A minibinder against 11-beta-hydroxysteroid dehydrogenase-like 4A, swap by swap

The surface at issue on 11-beta-hydroxysteroid dehydrogenase-like 4A, a protein from Bilateria, combines the open edge of a strand, a neighboring helix with oily side chains, and a few charged residues at the rim. The binder is a minibinder, a small single chain. All structures and outcomes here are computed by a model, and no experiment has confirmed them.

Target sequence: MGRSFVKMQNSVSSGIGKGTAVEFAQLGAHLALTGRNQENLQTTAKACVEAGTPQDKILLVTGDICDEQVQKNLVEQTIQKFGRIDVLVNNAGISQRAATIETTDMAEYDRVMNVNVRSVVALTQLCVPHLTETKGAIVNVSSVNGIRS

Starting binder sequence: MIKFISAFEIELPGFRIYVIISKIGGNYSLDVVIELEDDVDEEPAAEVLAPLILYFLDLIRDDDFRRRRRR

This is the structural model for those sequences.
């Protein structure tokens, strides 16, 4: 309960998100993980268990992090299970499909901004009171290969 | 209020990591931008990122403990 830090992370299905979750699991962190794809989220959790982390130190919340209720559920369940949040890792990112300026799909643009920016701000706001108590940190991770020239 | 603390980059084969450290109110923030070449596996970036985050968290907490425990 008071030994390990609690890492909350979104978008952990593959790539950097999965890798960091597994590394933190190896180091004994309690994990609260979220993602839209339940099967991928469970695969990441299995990888964390195989890295040596007890399954009861891992909380999974399936859902779209753009959904306010999913955001609230993640934070509330993390506090109910672990009592604290020490690190928030925002690793949600999607890329807009390649397009010219004349063919840019504004709905897709809005979705990308909603996932990459708005959800991060909203989730961070929910976590700040808990991070303040623990002198915790916010980590925002993004990839530039999703940026168009 | 956002206070800039430091910024640096780490260049590795196939990717580059930009790190910005700032303080937002009472909380420290680590902003990490990972620049990947096409077809490069993301796992090596995760192997660098996790130790970096843990080191950063330890620095924040160690500094705060020293200030509180001064004699």
């Amino acid at each position: 309960m008071g030994r390990s830090f609690v890492k909350m992370q979104n978008s952990v299905s593959s790539g950097i998100g999965k890798g960091t979750a597994v590394e933190f699991a190896q180091l004994g962190a309690h994990l609260a993980l979220t993602g839209r794809n339940q099967e991928n989220l469970q695969t990441t959790a299995k990888a964390c268990v195989e890295a040596g982390t007890p399954q009861d130190k891992i909380l999974l919340v399936t859902g779209d992090i753009c959904d306010e209720q999913v955001q609230k559920n993640l934070v509330e369940q993390t506090i109910q299970k672990f009592g604290r949040i020490d690190v928030l890792v925002n690793n949600a990112g999607i890329s807009q499909r390649a397009a010219t300026i004349e063919t840019t799909d504004m709905a897709e643009y809005d979705r990308v901004m909603n996932v990459n920016v708005r959800s991060v701000v909203a989730l961070t706001q929910l976590c700040v009171p808990h991070l303040t108590e623990t002198k915790g940190a916010i980590v925002n991770v993004s990839s530039v290969n999703g940026i168009r020239s | 209020m956002i206070k800039f603390i430091s910024a640096f980059e780490i260049e590795l084969p196939g990717f580059r990591i930009y790190v910005i450290i700032s303080k937002i109110g009472g909380n420290y923030s680590l902003d990490v931008v990972i620049e990947l070449e096409d077809d490069v596996d993301e796992e090596p970036a995760a192997e660098v990122l996790a130790p970096l985050i843990l080191y950063f968290l330890d620095l924040i907490r160690d500094d705060d403990f020293r200030r509180r425990r001064r004699r």

In the starting model, the binder's third strand (Asn27 to Leu36) runs beside the target strand from Ile138 to Val144, joined backbone to backbone. The binder's helix (Glu42 to Arg61) covers the target helix from Ile16 to Leu27 and also reaches target Phe5, Val87, Val139 and Val141. Near the end of that helix, binder Arg61 pairs with target Asp86, and binder Asp64 pairs with target Lys135.

Each mutant carries two swaps and is compared with the parent sequence, the best design so far. A mutant that scores above the parent sequence replaces it; otherwise the parent sequence stays. Try to guess each answer before reading it.

1. Q: How does the mutant with Val32Ile, in the middle of the binder's third strand, and Arg68Tyr, in its tail, compare with the parent sequence?
A: It scores about level, so the parent sequence stays. Ile32 keeps the backbone hydrogen bonds that Val32 makes with target Asn140 and Ser142. Arg68 sits near target Lys135, a like charge, while Tyr68 makes no lasting contact. Isoleucine is only slightly larger than valine and just as oily, which probably explains why it is tolerated.

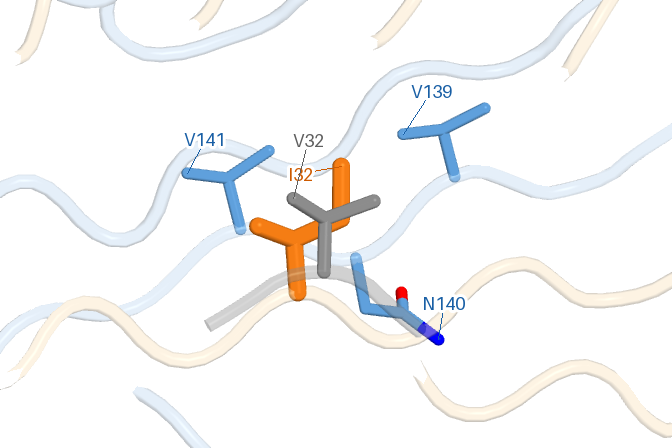
Close-up of Val32Ile, with the old side chain gray, the new one orange, and target Val139, Asn140 and Val141 blue. Dashes in these pictures mark polar contacts in a single prediction; the discussion ignores those that don't recur across predictions.

2. Q: What do Tyr28Gln, on the third strand, and Leu54Tyr, on the helix, do together?
A: The mutant scores below the parent sequence, which is kept. Yet Gln28 retains the backbone hydrogen bond with target Ile138, and Tyr54 still lies against target Phe5, Phe24 and Leu27, as Leu54 does. Binder Asn27 even gains hydrogen bonds to the backbones of target Leu131 and Gly136. The contacts do not explain the drop, and neither swap can be singled out.

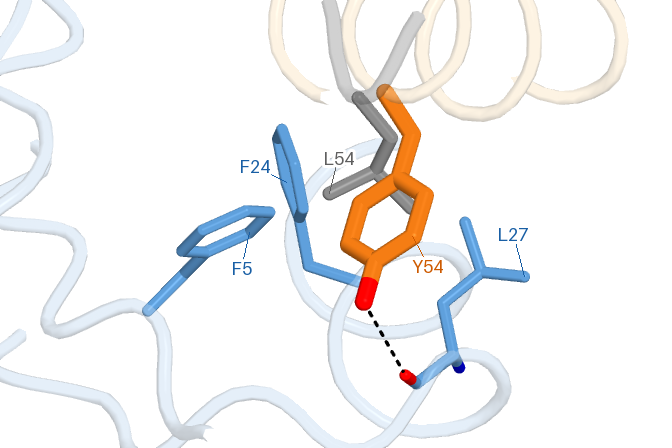
Close-up of Leu54Tyr, with target Phe5, Phe24 and Leu27 drawn.

3. Q: Leu36Phe falls at the end of the third strand and Glu47Pro on the helix. Does the score move?
A: Hardly; it is on a par with the parent sequence, which stays. Leu36 only skims target Ser143, Val144 and Asn145. Phe36 rests against target Ile16 and Ser143, with backbone hydrogen bonds to Val144 and Gly146. Glu47 faces a like charge in target Glu23, which Pro47 merely brushes. Meanwhile binder Glu42 loses its hydrogen bond to the backbone of target Ile16, so gains and losses may cancel.

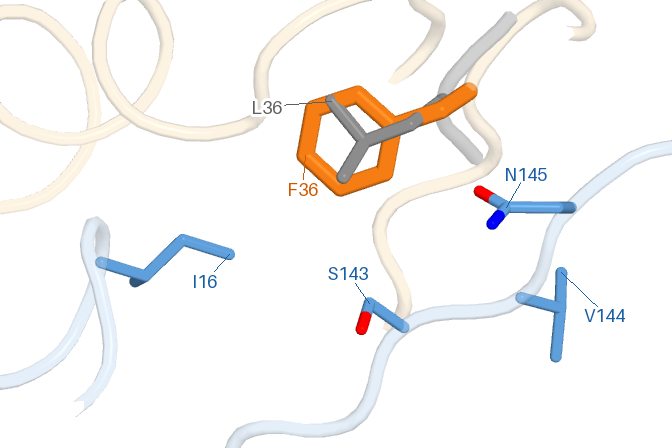
Close-up of Leu36Phe, with target Ile16, Ser143, Val144 and Asn145 drawn.

4. Q: Two neighbors on the third strand change at once, Ser29Phe and Leu30Glu. What follows?
A: The mutant scores far below the parent sequence and is dropped. In the parent, Leu30 holds target Ile138 and Asn140 through its backbone and sets its side chain against target Val139, while Ser29 grazes Ile138 and Asn140. For the mutant, the model finds no placement it trusts. A charged Glu30 is probably a poor match for oily Val139, though the share due to Phe29 is unknown.

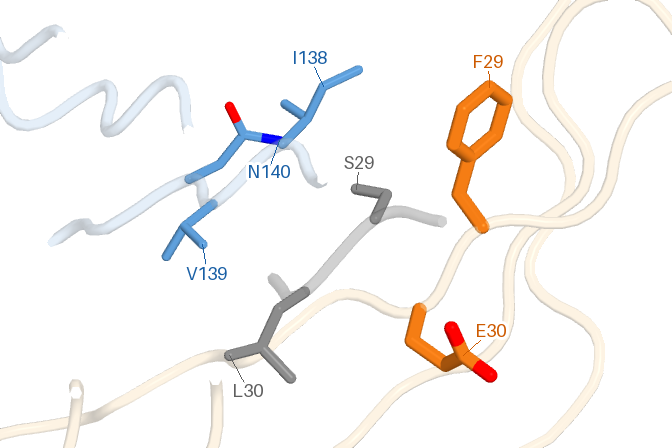
Close-up of Leu30Glu and Ser29Phe laid onto the earlier design's pose, with target Ile138, Val139 and Asn140 drawn.

5. Q: What is the effect of Ala46Ser, on the helix, with Arg68Trp, in the tail?
A: No real change: the mutant scores about the same, and the parent sequence stands. Ser46 touches target Ile16 and Gly19 just as Ala46 does, and Trp68 finds no lasting partner. Binder Glu42 again loses its hydrogen bond to the backbone of Ile16, without a visible penalty. Serine is nearly as small as alanine, so it likely fits the same space.

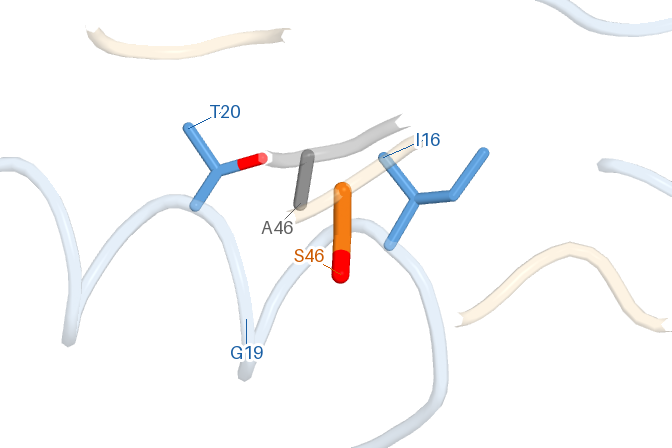
Close-up of Ala46Ser, with target Ile16, Gly19 and Thr20 drawn.

6. Q: How does the helix fare with Glu47Val and Ile53Ser?
A: Badly; the mutant scores far below the parent sequence, which remains. Ile53 lies against target Phe24 and Val139, and Glu47 sits near the like charge of target Glu23. With both swaps, the model no longer settles on a reliable arrangement. Small, polar Ser53 probably fills the oily site poorly, but Val47 is not tested apart from it.

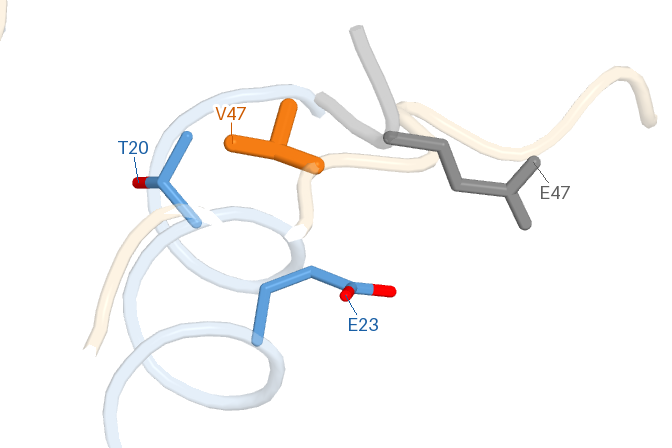
Close-up of Glu47Val laid onto the earlier design's pose, with target Thr20 and Glu23 drawn.

7. Q: Ile53His and Arg61Glu both fall on the helix, the second near its end. Where does this mutant land?
A: It scores far below the parent sequence and goes no further. Besides the Ile53 contacts with target Phe24 and Val139, the parent has Arg61 in a salt bridge with target Asp86 and hydrogen-bonded to the backbone of target Thr134. The mutant's predicted pose is too uncertain to read. Glu61 would place a negative charge near negative Asp86, a likely source of repulsion, though the effect of His53 cannot be separated.

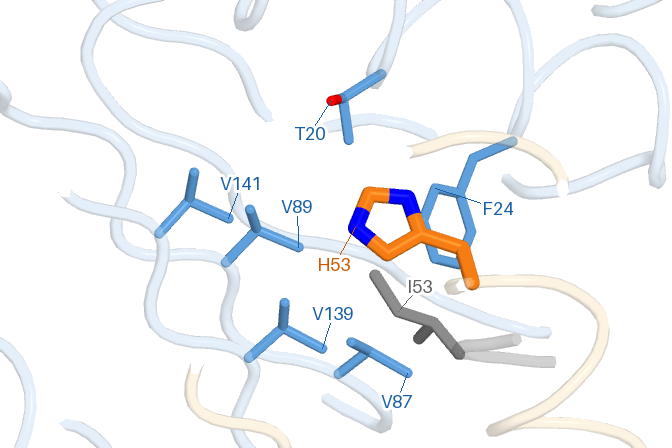
Close-up of Ile53His, with target Thr20, Phe24, Val87, Val89, Val139 and Val141 drawn.

8. Q: Can the third strand take two larger rings, Leu30Phe and Leu36Phe?
A: The mutant scores about even with the parent sequence, which is retained. Phe30 keeps the backbone hydrogen bonds with target Ile138 and Asn140 and the contact with Val139, and adds target Ala137. Phe36 leans on target Ser143 and bonds through its backbone to Val144. Phenylalanine is oily like leucine, which may be why position 30 accepts it.

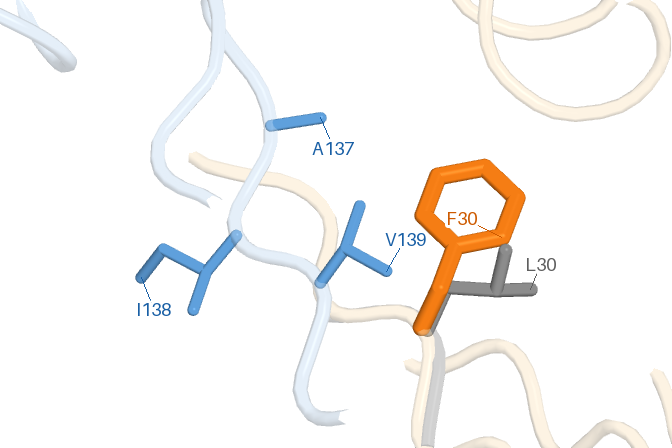
Close-up of Leu30Phe, with target Ala137, Ile138 and Val139 drawn.

9. Q: What happens when the helix carries Glu42Lys and Ala50Asn?
A: The score falls far below that of the parent sequence, so neither swap is kept. Glu42 touches target Gly15 and Ile16 and hydrogen-bonds to the backbone of Ile16; Lys42 instead hydrogen-bonds to target Ser143. Ala50 touches target Glu23 and Phe24, but Asn50 keeps only Glu23. The whole pose shifts, and binder Ile34 loses target Ile16. Polar Asn50 is probably less at home beside Phe24, but the two swaps' shares stay unresolved.

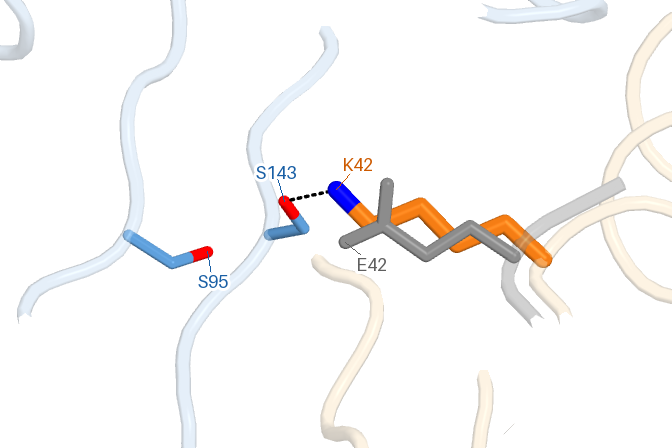
Close-up of Glu42Lys, with the old binder laid onto the new pose and target Ser95 and Ser143 drawn.

10. Q: Ala46Val enlarges a helix side chain, and Arg68Gln removes a charge in the tail. Better, worse or neither?
A: Neither; the two score alike, and the parent sequence continues. Val46 keeps Ala46's contacts with target Ile16 and Gly19, while Gln68 makes no steady contact. Binder Leu49 loses target Val141. Valine is only modestly larger than alanine, so the site can probably absorb the extra bulk.

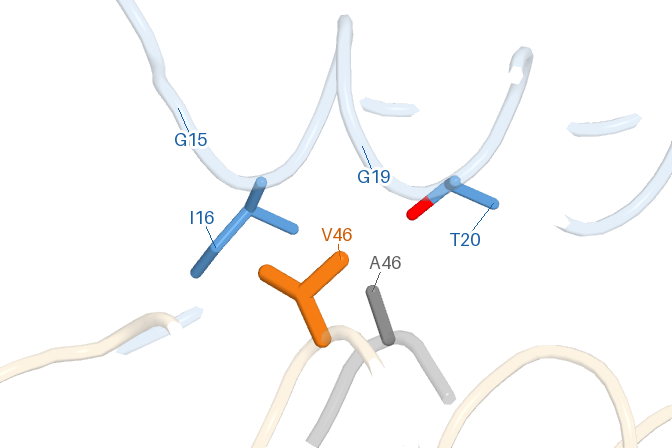
Close-up of Ala46Val, with target Gly15, Ile16, Gly19 and Thr20 drawn.

11. Q: On the third strand, Asn27Trp comes at the start and Ile34Asn further along. What is the result?
A: The mutant scores below the parent sequence, which stays in place. Asn27 hydrogen-bonds to target Thr132; Trp27 gives that up and lies against target Val128, Leu131 and Ile138. Asn34 keeps the backbone hydrogen bonds with target Ser142 and Val144 but loses Ile34's contact with target Ile16. A polar side chain is likely a weaker match for Ile16, though the swaps are not separated here.

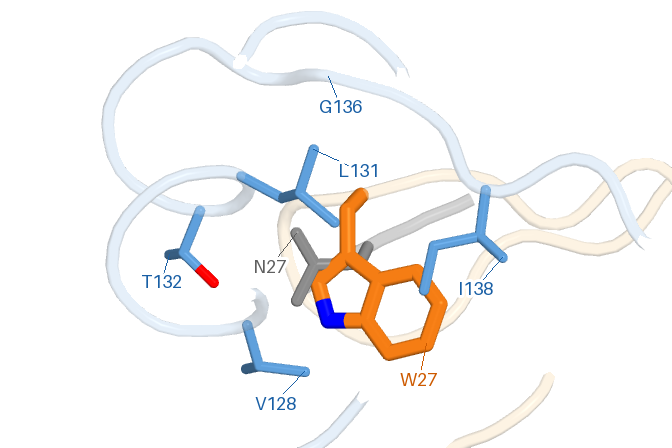
Close-up of Asn27Trp, with target Val128, Leu131, Thr132, Gly136 and Ile138 drawn.

12. Q: How does the design respond to Val33Phe, on the third strand, and Asp64Tyr, just past the helix?
A: It scores above the parent sequence, and both swaps carry forward. Phe33 merely grazes target Ser142, as Val33 does, and Tyr64 gives up Asp64's salt bridge with target Lys135. Elsewhere, binder Val32 now meets target Val141, Leu36 meets Asn145, and Ile60 meets Ala137. The swapped positions themselves do not explain the gain; these added contacts nearby may contribute.

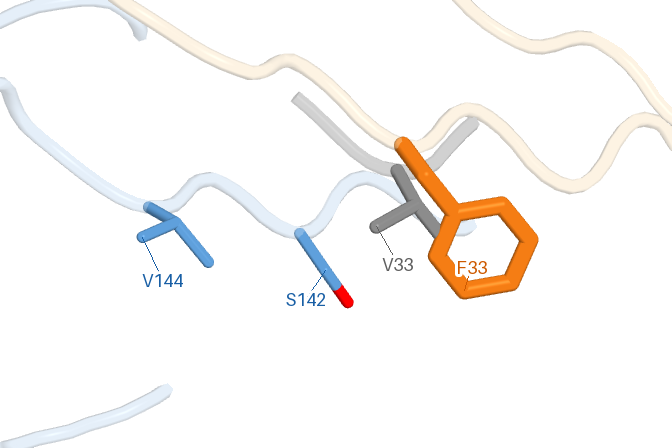
Close-up of Val33Phe, with target Ser142 and Val144 drawn.

13. Q: Starting from the new parent sequence, what do Asn27Tyr and Phe33Thr do on the third strand?
A: The mutant scores about equal to the parent sequence, which keeps Asn27 and Phe33. Tyr27 trades the hydrogen bond to target Thr132 for contact with target Val128, Leu131 and Ile138. Thr33 brushes target Ser142 and Val144, and binder Ile60 loses target Ala137. The aromatic ring of Tyr27 plausibly suits its oily neighbors, but it could be masking a cost at position 33.

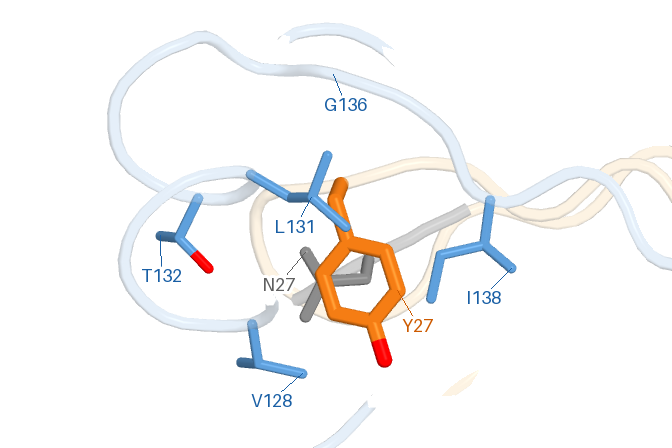
Close-up of Asn27Tyr, with target Val128, Leu131, Thr132, Gly136 and Ile138 drawn.

14. Q: What comes of Leu36Asn, at the end of the third strand, with Asp58Asn, on the helix?
A: A large loss: the mutant scores far below the parent sequence, which is unchanged. Leu36 lies against target Asn145 and has backbone hydrogen bonds with Val144 and Gly146; Asn36 keeps only the one with Val144. Asp58 forms a salt bridge with target Arg3, whereas Asn58 just brushes target Met1. Losing the negative charge at 58 removes that salt bridge and may matter, but the blame cannot be divided.

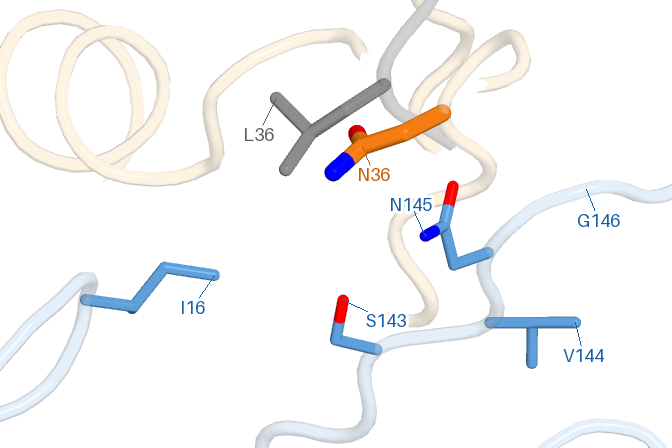
Close-up of Leu36Asn, with target Ile16, Ser143, Val144, Asn145 and Gly146 drawn.

15. Q: Val32Leu lies mid-strand and Pro51Leu on the helix. Do they help or hurt?
A: They hurt: the mutant scores below the parent sequence, so Val32 and Pro51 remain. Leu32 preserves the backbone hydrogen bonds with target Asn140 and Ser142 and the contact with target Val141. Position 51 has no lasting target contact before or after. Nothing in these contacts accounts for the lower score.

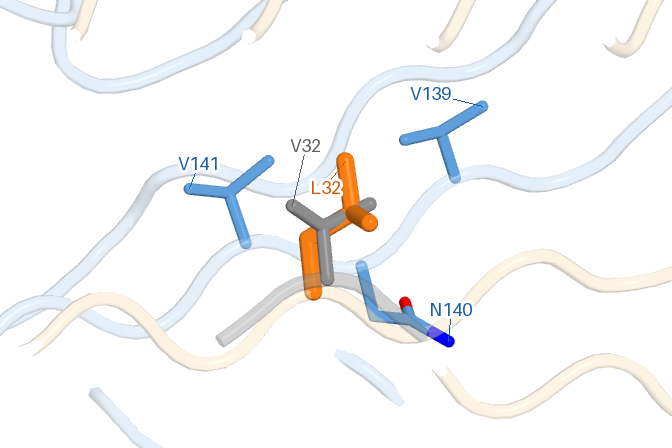
Close-up of Val32Leu, with target Val139, Asn140 and Val141 drawn.

16. Q: What do Glu42His and Phe56Trp, both on the helix, bring?
A: The mutant scores far below the parent sequence and is set aside. His42 still touches target Gly15 and Ile16 but loses Glu42's hydrogen bond to the backbone of Ile16. Phe56 rests against target Ala137, while Trp56 makes no steady contact. Tryptophan is larger than phenylalanine and may not fit there, though His42 could share the cost.

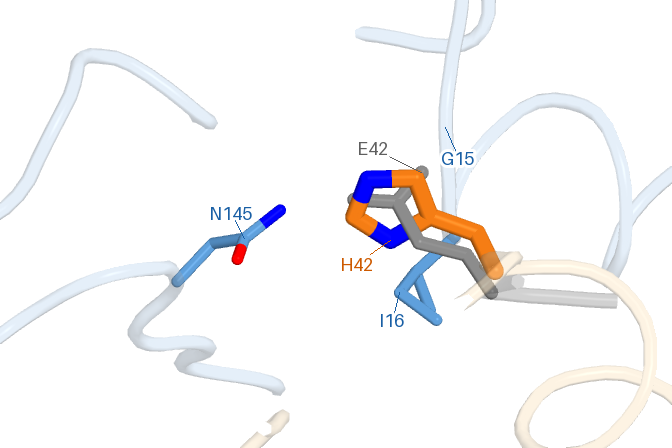
Close-up of Glu42His, with target Gly15, Ile16 and Asn145 drawn.

17. Q: Where does the score go with Ile20Thr, on the binder's second strand, and Glu42Asp, on the helix?
A: Up: the mutant scores above the parent sequence and takes its place. Asp42 keeps every contact of Glu42, including the hydrogen bond to the backbone of target Ile16. Position 20 has no steady target contact with either residue. Elsewhere, binder Phe33 now meets target Val144, Ile60 meets Lys135, and Asp63 forms a salt bridge with Lys135. That pairing of opposite charges may help, but the gain cannot be assigned to one swap.

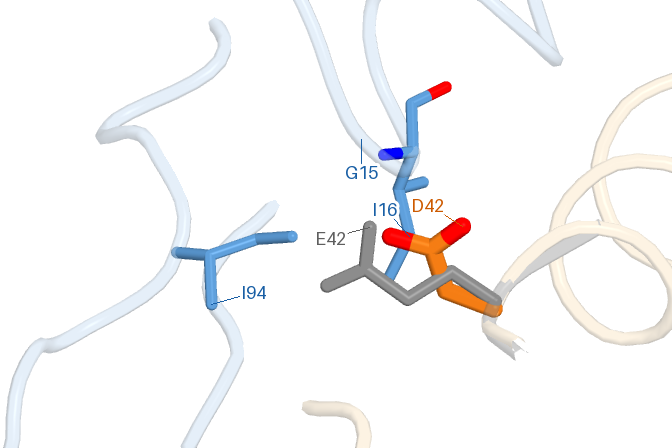
Close-up of Glu42Asp, with target Gly15, Ile16 and Ile94 drawn.

This last mutant is the best design overall and scores far above the starting one. It carries four swaps: Ile20Thr, Val33Phe, Glu42Asp and Asp64Tyr.

Final binder sequence: MIKFISAFEIELPGFRIYVTISKIGGNYSLDVFIELEDDVDDEPAAEVLAPLILYFLDLIRDDYFRRRRRR

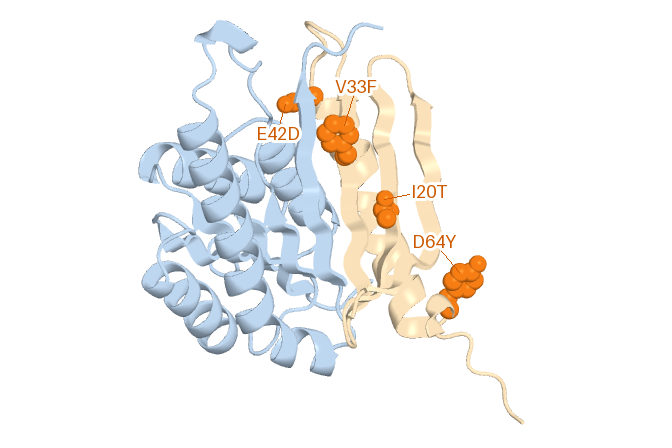
The whole final complex, with the target pale blue, the binder pale orange, and the side chains that differ from the start shown as orange spheres.

What this target wants from a binder

The predictions favor a binder strand that pairs along target residues Ile138 to Val144, with oily side chains where it meets the target. Position 30 accepts leucine or phenylalanine, while the mutant with glutamate there fails badly. Position 34 appears to favor isoleucine facing target Ile16. Position 36 takes leucine or phenylalanine, and asparagine appears only in a mutant that scores far lower. At 32, valine and isoleucine do equally well, while leucine comes with a lower score. Position 27 seems open to asparagine or tyrosine.

On the helix, the predictions favor isoleucine at 53, against target Phe24 and Val139, along with leucine at 54, phenylalanine at 56 and a small alanine at 50. Position 46 is forgiving: alanine, serine and valine score alike. An acid at 42 looks preferable, since lysine and histidine both appear in much weaker mutants. Its hydrogen bond to target Ile16 is not the whole story, because some mutants lose it and stay level.

At the rim, arginine at 61 suits target Asp86, and an acid at 58 suits target Arg3. Target Lys135 can pair with an acid at 63, and the salt bridge from position 64 appears dispensable. Position 68 tolerates many residues.

The choices to avoid are polar or charged side chains facing the oily patches, and a negative charge near Asp86. Most of these lessons come from paired swaps, so each remains a lean in the predictions rather than a proven rule.